# Swapping side chains on a minibinder for an Acinetobacter response regulator

A phenylalanine sits among lysines on one helix of the target, a response regulator from Acinetobacter, offering a nonpolar ring in a positively charged neighborhood. Every structure and binding effect described here comes from computation, not measurement.

Target sequence: MIYIVEDSDLKVQKIESFLLTNNISSDQIMIFKSFQSGLKAILEYPPDLVILDMSIPTFDKNVDSREGRLRPLGGYDIMKKIAFKKIKTKVVILTQLEFFAEGIDIERISFDQLKKKCMESFPDIFLDCIYYSPSESSWYKSLLNYIHQ

Starting minibinder: QLLTQAELDARYGGLTLEELDEEDDLLDAVMEAAEARGRYTDADDDAFKQAQSYIQDVALRLQQ

Co-folded model of the target and the binder:
Amino acid sequence: MIYIVEDSDLKVQKIESFLLTNNISSDQIMIFKSFQSGLKAILEYPPDLVILDMSIPTFDKNVDSREGRLRPLGGYDIMKKIAFKKIKTKVVILTQLEFFAEGIDIERISFDQLKKKCMESFPDIFLDCIYYSPSESSWYKSLLNYIHQ
Amino acid sequence: QLLTQAELDARYGGLTLEELDEEDDLLDAVMEAAEARGRYTDADDDAFKQAQSYIQDVALRLQQ
């Protein structure tokens, strides 16, 4: 079972197509589009792998509510909650962002610094941080290392 | 609803792992109820994120 936590429909389509092409059946894939819905699913029924965006909205959008604010480090916060609750799952971050910050006066950290921080903070959960570009396919090779098993 | 560091320490800093887990679950439940009633504000989001981040940081240090 693989969970995708990602709000971009185009990015979800590309990730899902990649998984299907690499022998992951559609019934092994679940898609969540917010921090709250993704986290609730992970805590209730932990998957083998989470493909996780770093920046995600707080809530799913629906006809009678707003999705809430974007959480720039929502993926990091999900991993922190997973670690705190001692949930057994593995996480790969797949993100378009090269720099990460939260708050007005917080110094920005680079992609490589974020990867190091995740490895140090979540050694039992975090597998990798992969840069996603919609115009390139280099992330396919990187992601291929993690989707089987 | 934002707390000072001293207020966070007083409210959460002396709690056990079980109590921290219960507080985090309570905050999840309150947040879910507020969203369901259409009453979740940006200020609520800041306050919940602050409190849960603090609780989870303390709990992770205690688990080491």
């Amino acid at each position: 079972m693989i969970y995708i936590v990602e709000d971009s429909d185009l990015k979800v389509q590309k990730i899902e197509s990649f998984l299907l092409t690499n022998n992951i059946s559609s019934d092994q894939i679940m898609i969540f589009k917010s921090f709250q819905s993704g986290l609730k699913a992970i805590l209730e029924y932990p998957p083998d792998l989470v493909i996780l965006d770093m920046s995600i909205p707080t809530f799913d959008k629906n006809v009678d509510s707003r999705e809430g604010r974007l959480r720039p480090l929502g993926g990091y916060d999900i991993m922190k909650k997973i670690a705190f609750k001692k949930i057994k799952t593995k996480v790969v971050i797949l993100t378009q962002l090269e720099f990460f910050a939260e708050g007005i006066d917080i110094e920005r950290i680079s992609f490589d610094q974020l990867k190091k921080k995740c490895m140090e903070s979540f050694p039992d959960i975090f597998l990798d941080c992969i840069y996603y570009s919609p115009s390139e396919s280099s992330w396919y090779k990187s992601l291929l290392n993690y989707i089987h098993q | 609803q934002l707390l000072t560091q001293a207020e966070l320490d007083a409210r959460y800093g002396g709690l056990t792992l079980e109590e921290l887990d219960e507080e985090d679950d309570l905050l999840d439940a309150v947040m879910e109820a507020a969203e369901a009633r259409g009453r979740y504000t940006d200020a609520d989001d800041d306050a919940f994120k602050q409190a849960q981040s603090y609780i989870q940081d303390v709990a992770l240090r205690l688990q080491q």

That ring is the target's F84, flanked by K80, K81 and K85. Acidic residues on the binder's helices 2 and 3 pair with these lysines, while the binder's loop and the neighboring helix ends meet a second patch, around target F59 and R69. Each variant is compared with the template, the best design so far.

## D21R + Q56H

The predicted effect of D21R + Q56H is negative. On binder helix 2, D21 forms a salt bridge with target K85; arginine rests against target F84 but brings a positive charge close to that lysine. On helix 3, histidine keeps glutamine's packing against target K80, K81 and F84. Repulsion is a plausible cause, although the swaps are not tested separately. Neither is kept.

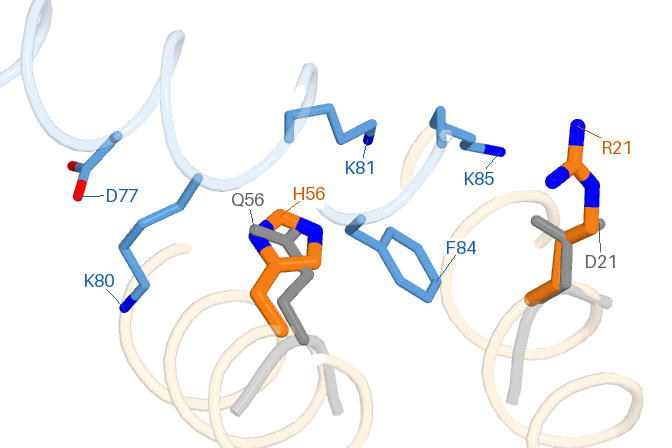
D21R and Q56H near target K80, K81, F84 and K85, with old side chains in gray, new ones in orange and target residues in blue. These views use one predicted model apiece and draw its polar contacts as dashes; a bond that most other predictions lack is treated as absent in the text.

## D42E + L60I

D42E + L60I is expected to reduce affinity. At opposite ends of binder helix 3, D42 pairs with target R69 and L60 lies against target A83 and F84. The variant cannot be placed reliably on the target. Both swaps preserve chemical character, so reach or branching may matter. The template stands.

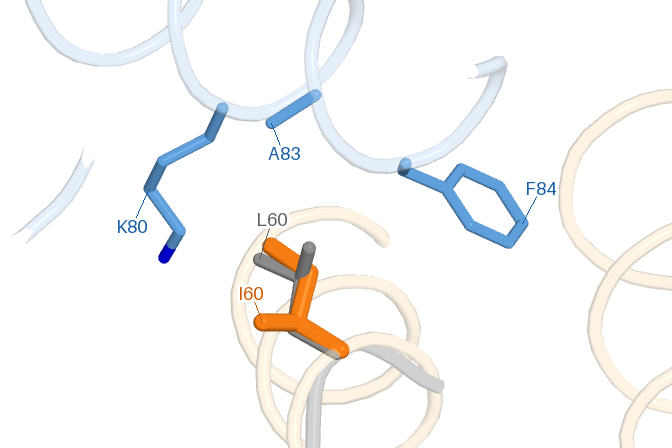
L60I beside target K80, A83 and F84.

## D24L

D24L brings a large predicted loss and is dropped. Binder D24, on helix 2, nestles against target K81 and F84 and forms a salt bridge with the lysine. Leucine might suit the ring but cannot complement the charge. That may explain the loss, though no dependable model shows where the leucine goes.

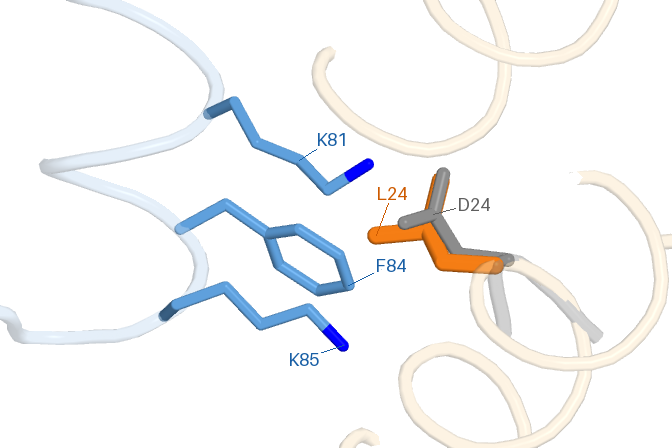
D24L laid onto the template's pose, near target K81, F84 and K85.

## D46A + Q52N

With D46A + Q52N, the modelled interaction gets much weaker. On binder helix 3, alanine removes the acid that pairs with target R69, and asparagine shortens a side chain that only grazes target K81. The resulting binding mode is uncertain, and this pair alone cannot show which swap is responsible. Both are discarded.

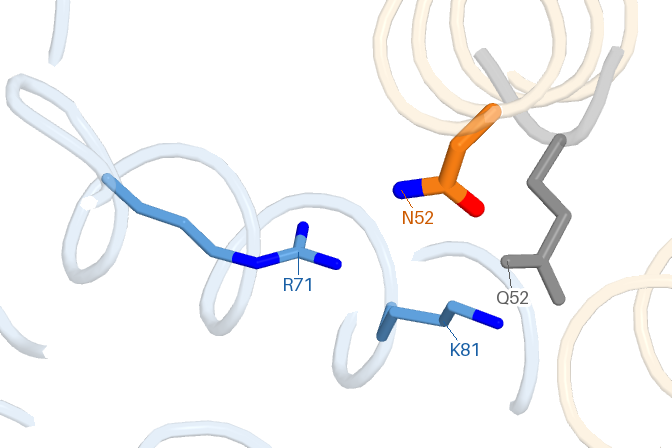
Q52N with target R71 and K81.

## E35Y + D45N

E35Y + D45N yields a predicted gain. On binder helix 2, tyrosine retains glutamate's contact with target F59 and adds hydrogen bonds to target N62 and the backbone of D60. On helix 3, asparagine gives up aspartate's salt bridges to target R69 and R71, still leans on R69, and hydrogen-bonds to target T58 and the backbone of L70.

Elsewhere, binder M31 and E32 engage target Q36, and binder Y40 gains a backbone hydrogen bond to target R69, while binder D46 loses its salt bridge. Tyrosine and asparagine can donate hydrogen bonds, as carboxylates cannot, which may suit these target loops. Neither swap can be credited alone, and both enter the template.

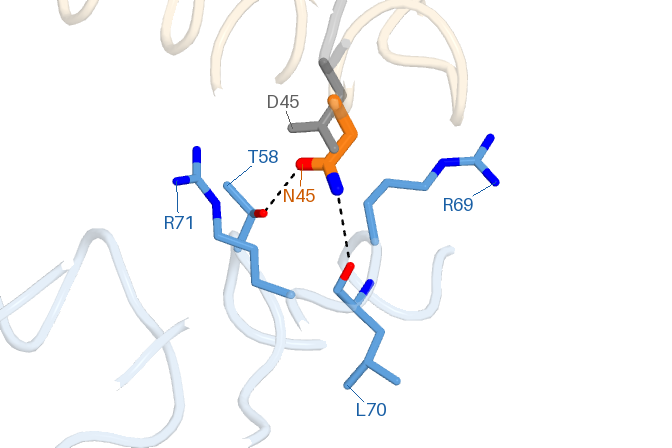
D45N among target T58, R69, L70 and R71.

## Q56E

Q56E is expected to hurt binding. Glutamate on binder helix 3 preserves the packing against target K80, K81 and F84 and adds a salt bridge to K81, so the contacts do not explain the result. One possibility is that stripping water from a charge costs more than the pairing returns. Glutamine stays.

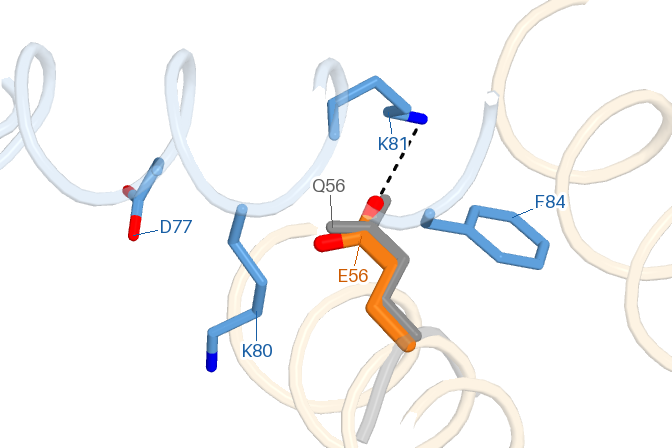
Q56E beside target K80, K81 and F84.

## Y40L

For Y40L, the predicted effect is strongly negative. In the binder's loop, Y40 lies against target F59 and R69 and makes a backbone hydrogen bond to R69. Leucine keeps only the F59 contact, and binder N45 loses its bond to target L70. The broad aromatic ring, which the template retains, probably spans this patch better than a short, branched chain.

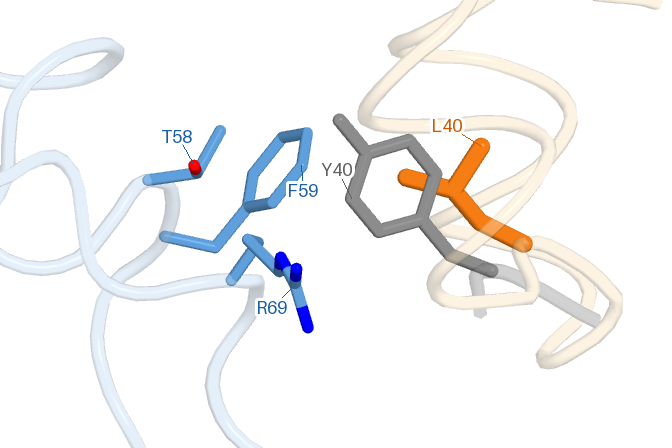
Y40L with target T58, F59 and R69.

## E32D + S53N

E32D + S53N is expected to reduce affinity sharply. On binder helix 2, aspartate keeps glutamate's polar links to target Q36 and K40 but no longer reaches F59. On helix 3, asparagine loses serine's hydrogen bond to target K80. Binder D42 also lets go of target R69. Side-chain length may matter at either position, and neither swap is kept.

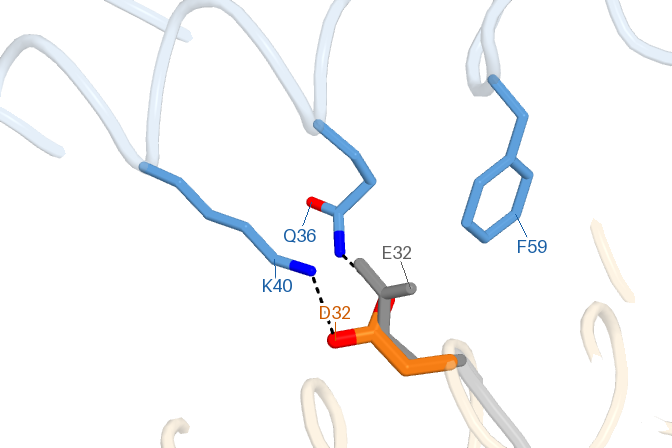
E32D near target Q36, K40 and F59.

## M31D

M31D makes the modelled interaction far weaker. Binder M31, on helix 2, rests against target Q36 and F59. A short, charged aspartate is probably a poor substitute for flexible, nonpolar methionine there, although the variant gives no trustworthy structure to inspect. The template is unchanged.

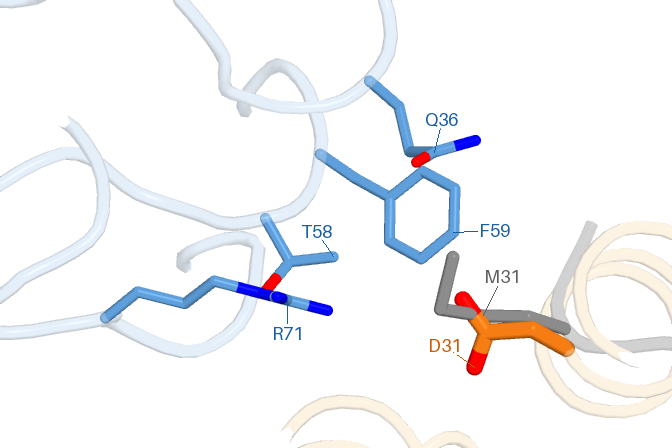
M31D laid onto the template's pose, near target Q36, T58 and F59.

## D46A + Q56E

Combining D46A + Q56E gives a predicted loss, and both are set aside. In this template, binder position 46 has no stable target partner as either aspartate or alanine. Farther along helix 3, E56 again pairs with target K81. The outcome resembles that of Q56E alone, suggesting that the alanine changes little.

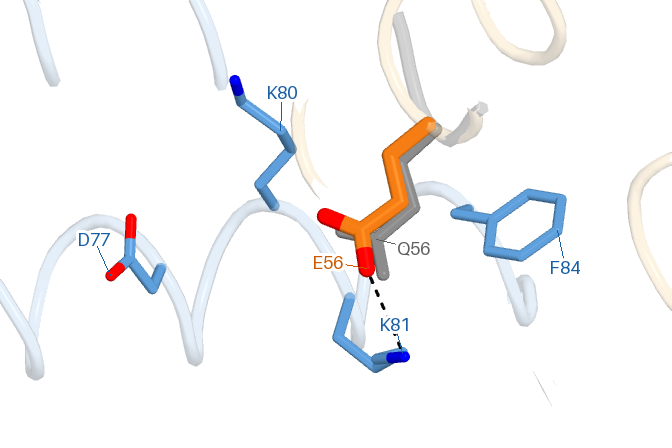
Q56E with target D77, K80, K81 and F84.

## M31F

M31F is expected to hurt considerably. Phenylalanine keeps binder position 31 nonpolar, yet the complex has no well-defined arrangement. Hydrophobicity alone seems insufficient: a rigid ring may not fit against target Q36 and F59 as methionine does. Methionine remains.

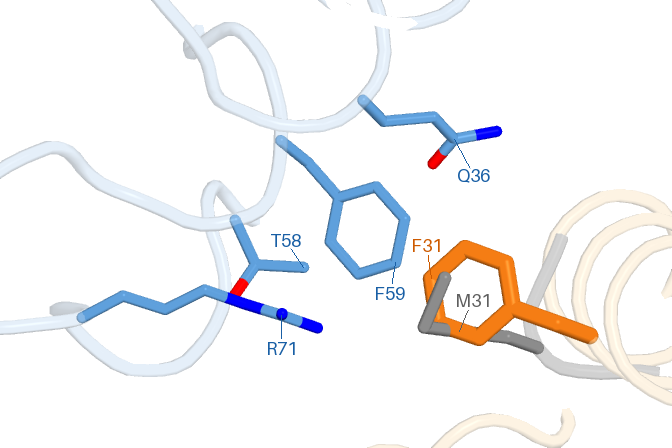
M31F beside target Q36, T58 and F59.

## Y35K + Y40I

Y35K + Y40I produces a large predicted loss. Both new side chains still touch target F59, but binder position 35 loses its hydrogen bonds to target D60 and N62, and binder position 40 loses its hold on target R69. Binder E32, D42 and N45 also shed polar contacts. Simply touching F59 appears insufficient, and the template keeps both tyrosines.

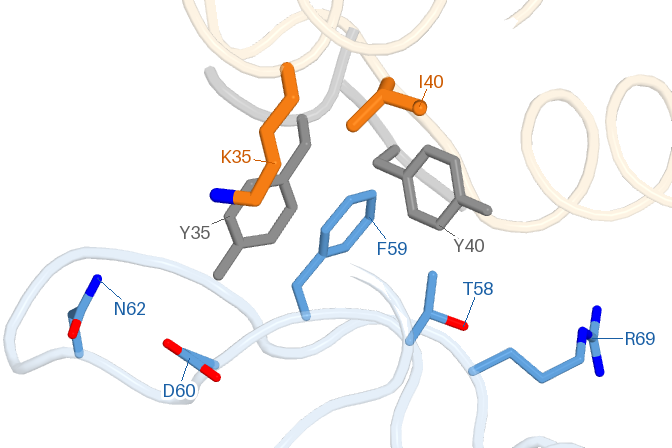
Y35K and Y40I near target F59, D60, N62 and R69.

## D24L with Y35 and N45 present

On the current template, D24L is expected to reduce affinity greatly. It again removes the binder acid paired with target K81 and leaves the binding mode unresolved. The same result in both backgrounds supports a preference for charge here, even beside target F84. Aspartate stays.

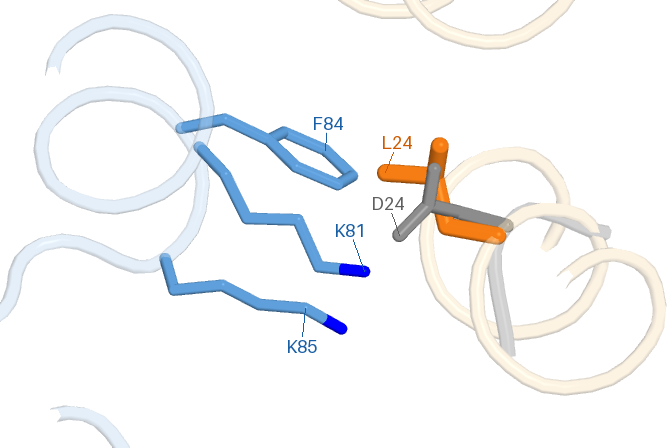
D24L laid onto the template's pose, beside target K81, F84 and K85.

## Q52N

Alone, Q52N has a strongly negative predicted effect and is dropped. Binder Q52 merely brushes target K81, and the variant cannot be positioned with confidence, so contacts offer little explanation. Asparagine favors helices less than glutamine and might unsettle helix 3. This swap could also account for the earlier D46A + Q52N result.

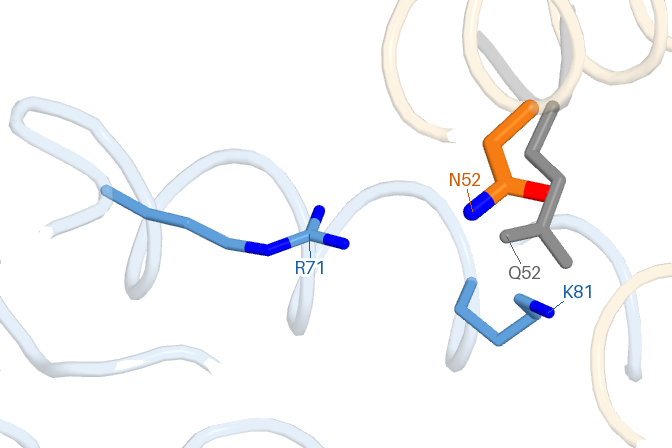
Q52N near target R71 and K81.

## D28F + Y35E

With D28F + Y35E, the modelled interaction weakens greatly. On binder helix 2, phenylalanine removes an acid paired with target K81, while glutamate replaces the tyrosine that reaches target F59, D60 and N62. Either could be costly, and no reliable complex emerges. Neither is carried forward.

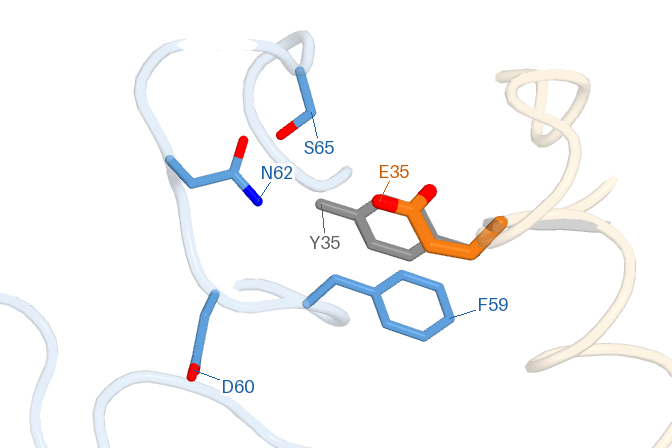
Y35E with target F59, D60, N62 and S65.

## K49E + L60V

K49E + L60V is expected to hurt substantially. On binder helix 3, K49 now only skims target R71 and D77, so reversing its charge could bring both attraction and repulsion. Valine may fall short of target A83 and F84, which binder L60 covers. These remain guesses because the variant's placement is uncertain. The template stands.

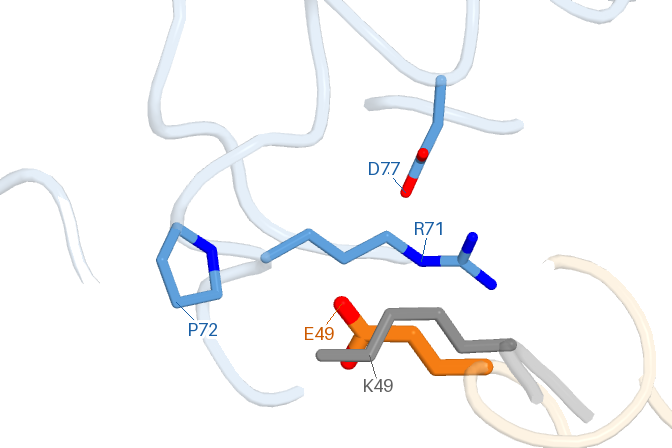
K49E near target R71, P72 and D77.

## M31Y

M31Y leads to a large predicted loss and is discarded. Tyrosine gives up methionine's packing against target Q36 and scarcely meets F59. Binder F48 gains contacts with target Q36 and T58, apparently without compensating. Together with M31D and M31F, this suggests a preference for a slender, flexible, nonpolar side chain.

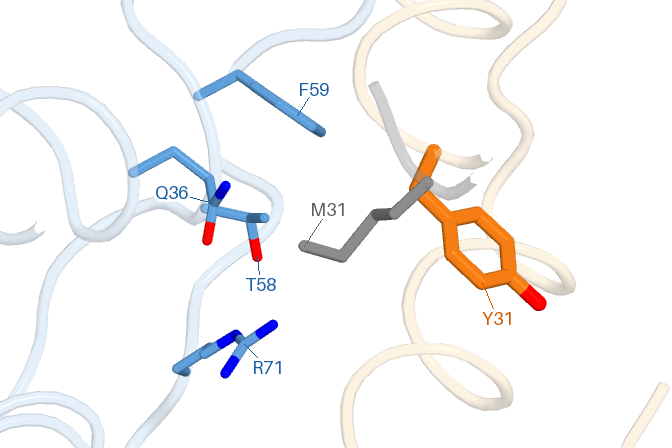
M31Y beside target Q36, T58 and F59.

## A59G

A59G is expected to enhance affinity greatly and joins the template. On binder helix 3, alanine presses against target F84. Glycine hardly touches the ring, but binder L20, on helix 2, now packs against it. Removing the methyl group may let F84 settle between the helices, outweighing glycine's usual cost to helix stability.

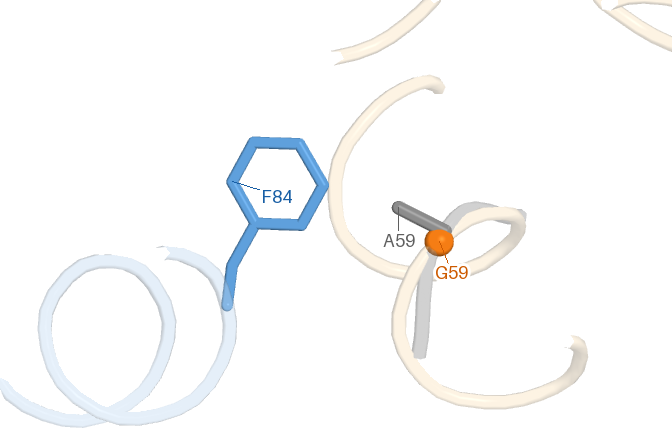
A59G beside target F84.

## E35Y + D45N + A59G

The best design overall carries E35Y + D45N + A59G, with a large predicted gain over the start and a confidently modelled interface.

Final sequence: QLLTQAELDARYGGLTLEELDEEDDLLDAVMEAAYARGRYTDADNDAFKQAQSYIQDVGLRLQQ

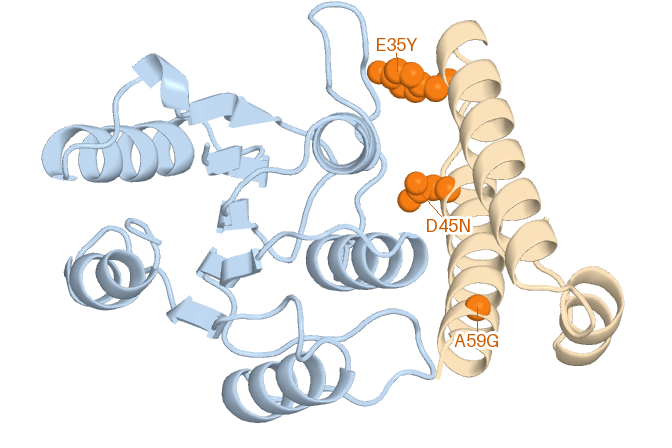
The whole final complex, with the target in pale blue, the binder in pale orange and the changes E35Y, D45N and A59G as orange spheres.

## What this target wants from a binder

Around target F84, the predictions favor nonpolar packing with room for the ring: binder L20 and L60, with glycine at 59. They favor acids at binder positions 21, 24, 25, 28 and 57, facing target K80, K81 and K85, although only D24 is tested alone. Binder S53 and Q63 add hydrogen bonds along this stretch.

Around target F59 and R69, the predictions favor flexible methionine at binder position 31, aromatic tyrosine at 40, and the hydrogen-bonding combination of Y35 and N45. Binder E32 and D42 supply charge partners for target K40 and R69.

The swaps to avoid, by these predictions, include aspartate or an aromatic ring at binder position 31, leucine at 24 or 40, asparagine at 52 and glutamate at 56. A positive charge facing target K85 is also suspect. Shape appears to matter alongside charge, since neither a conservative swap nor an extra salt bridge guarantees a predicted gain.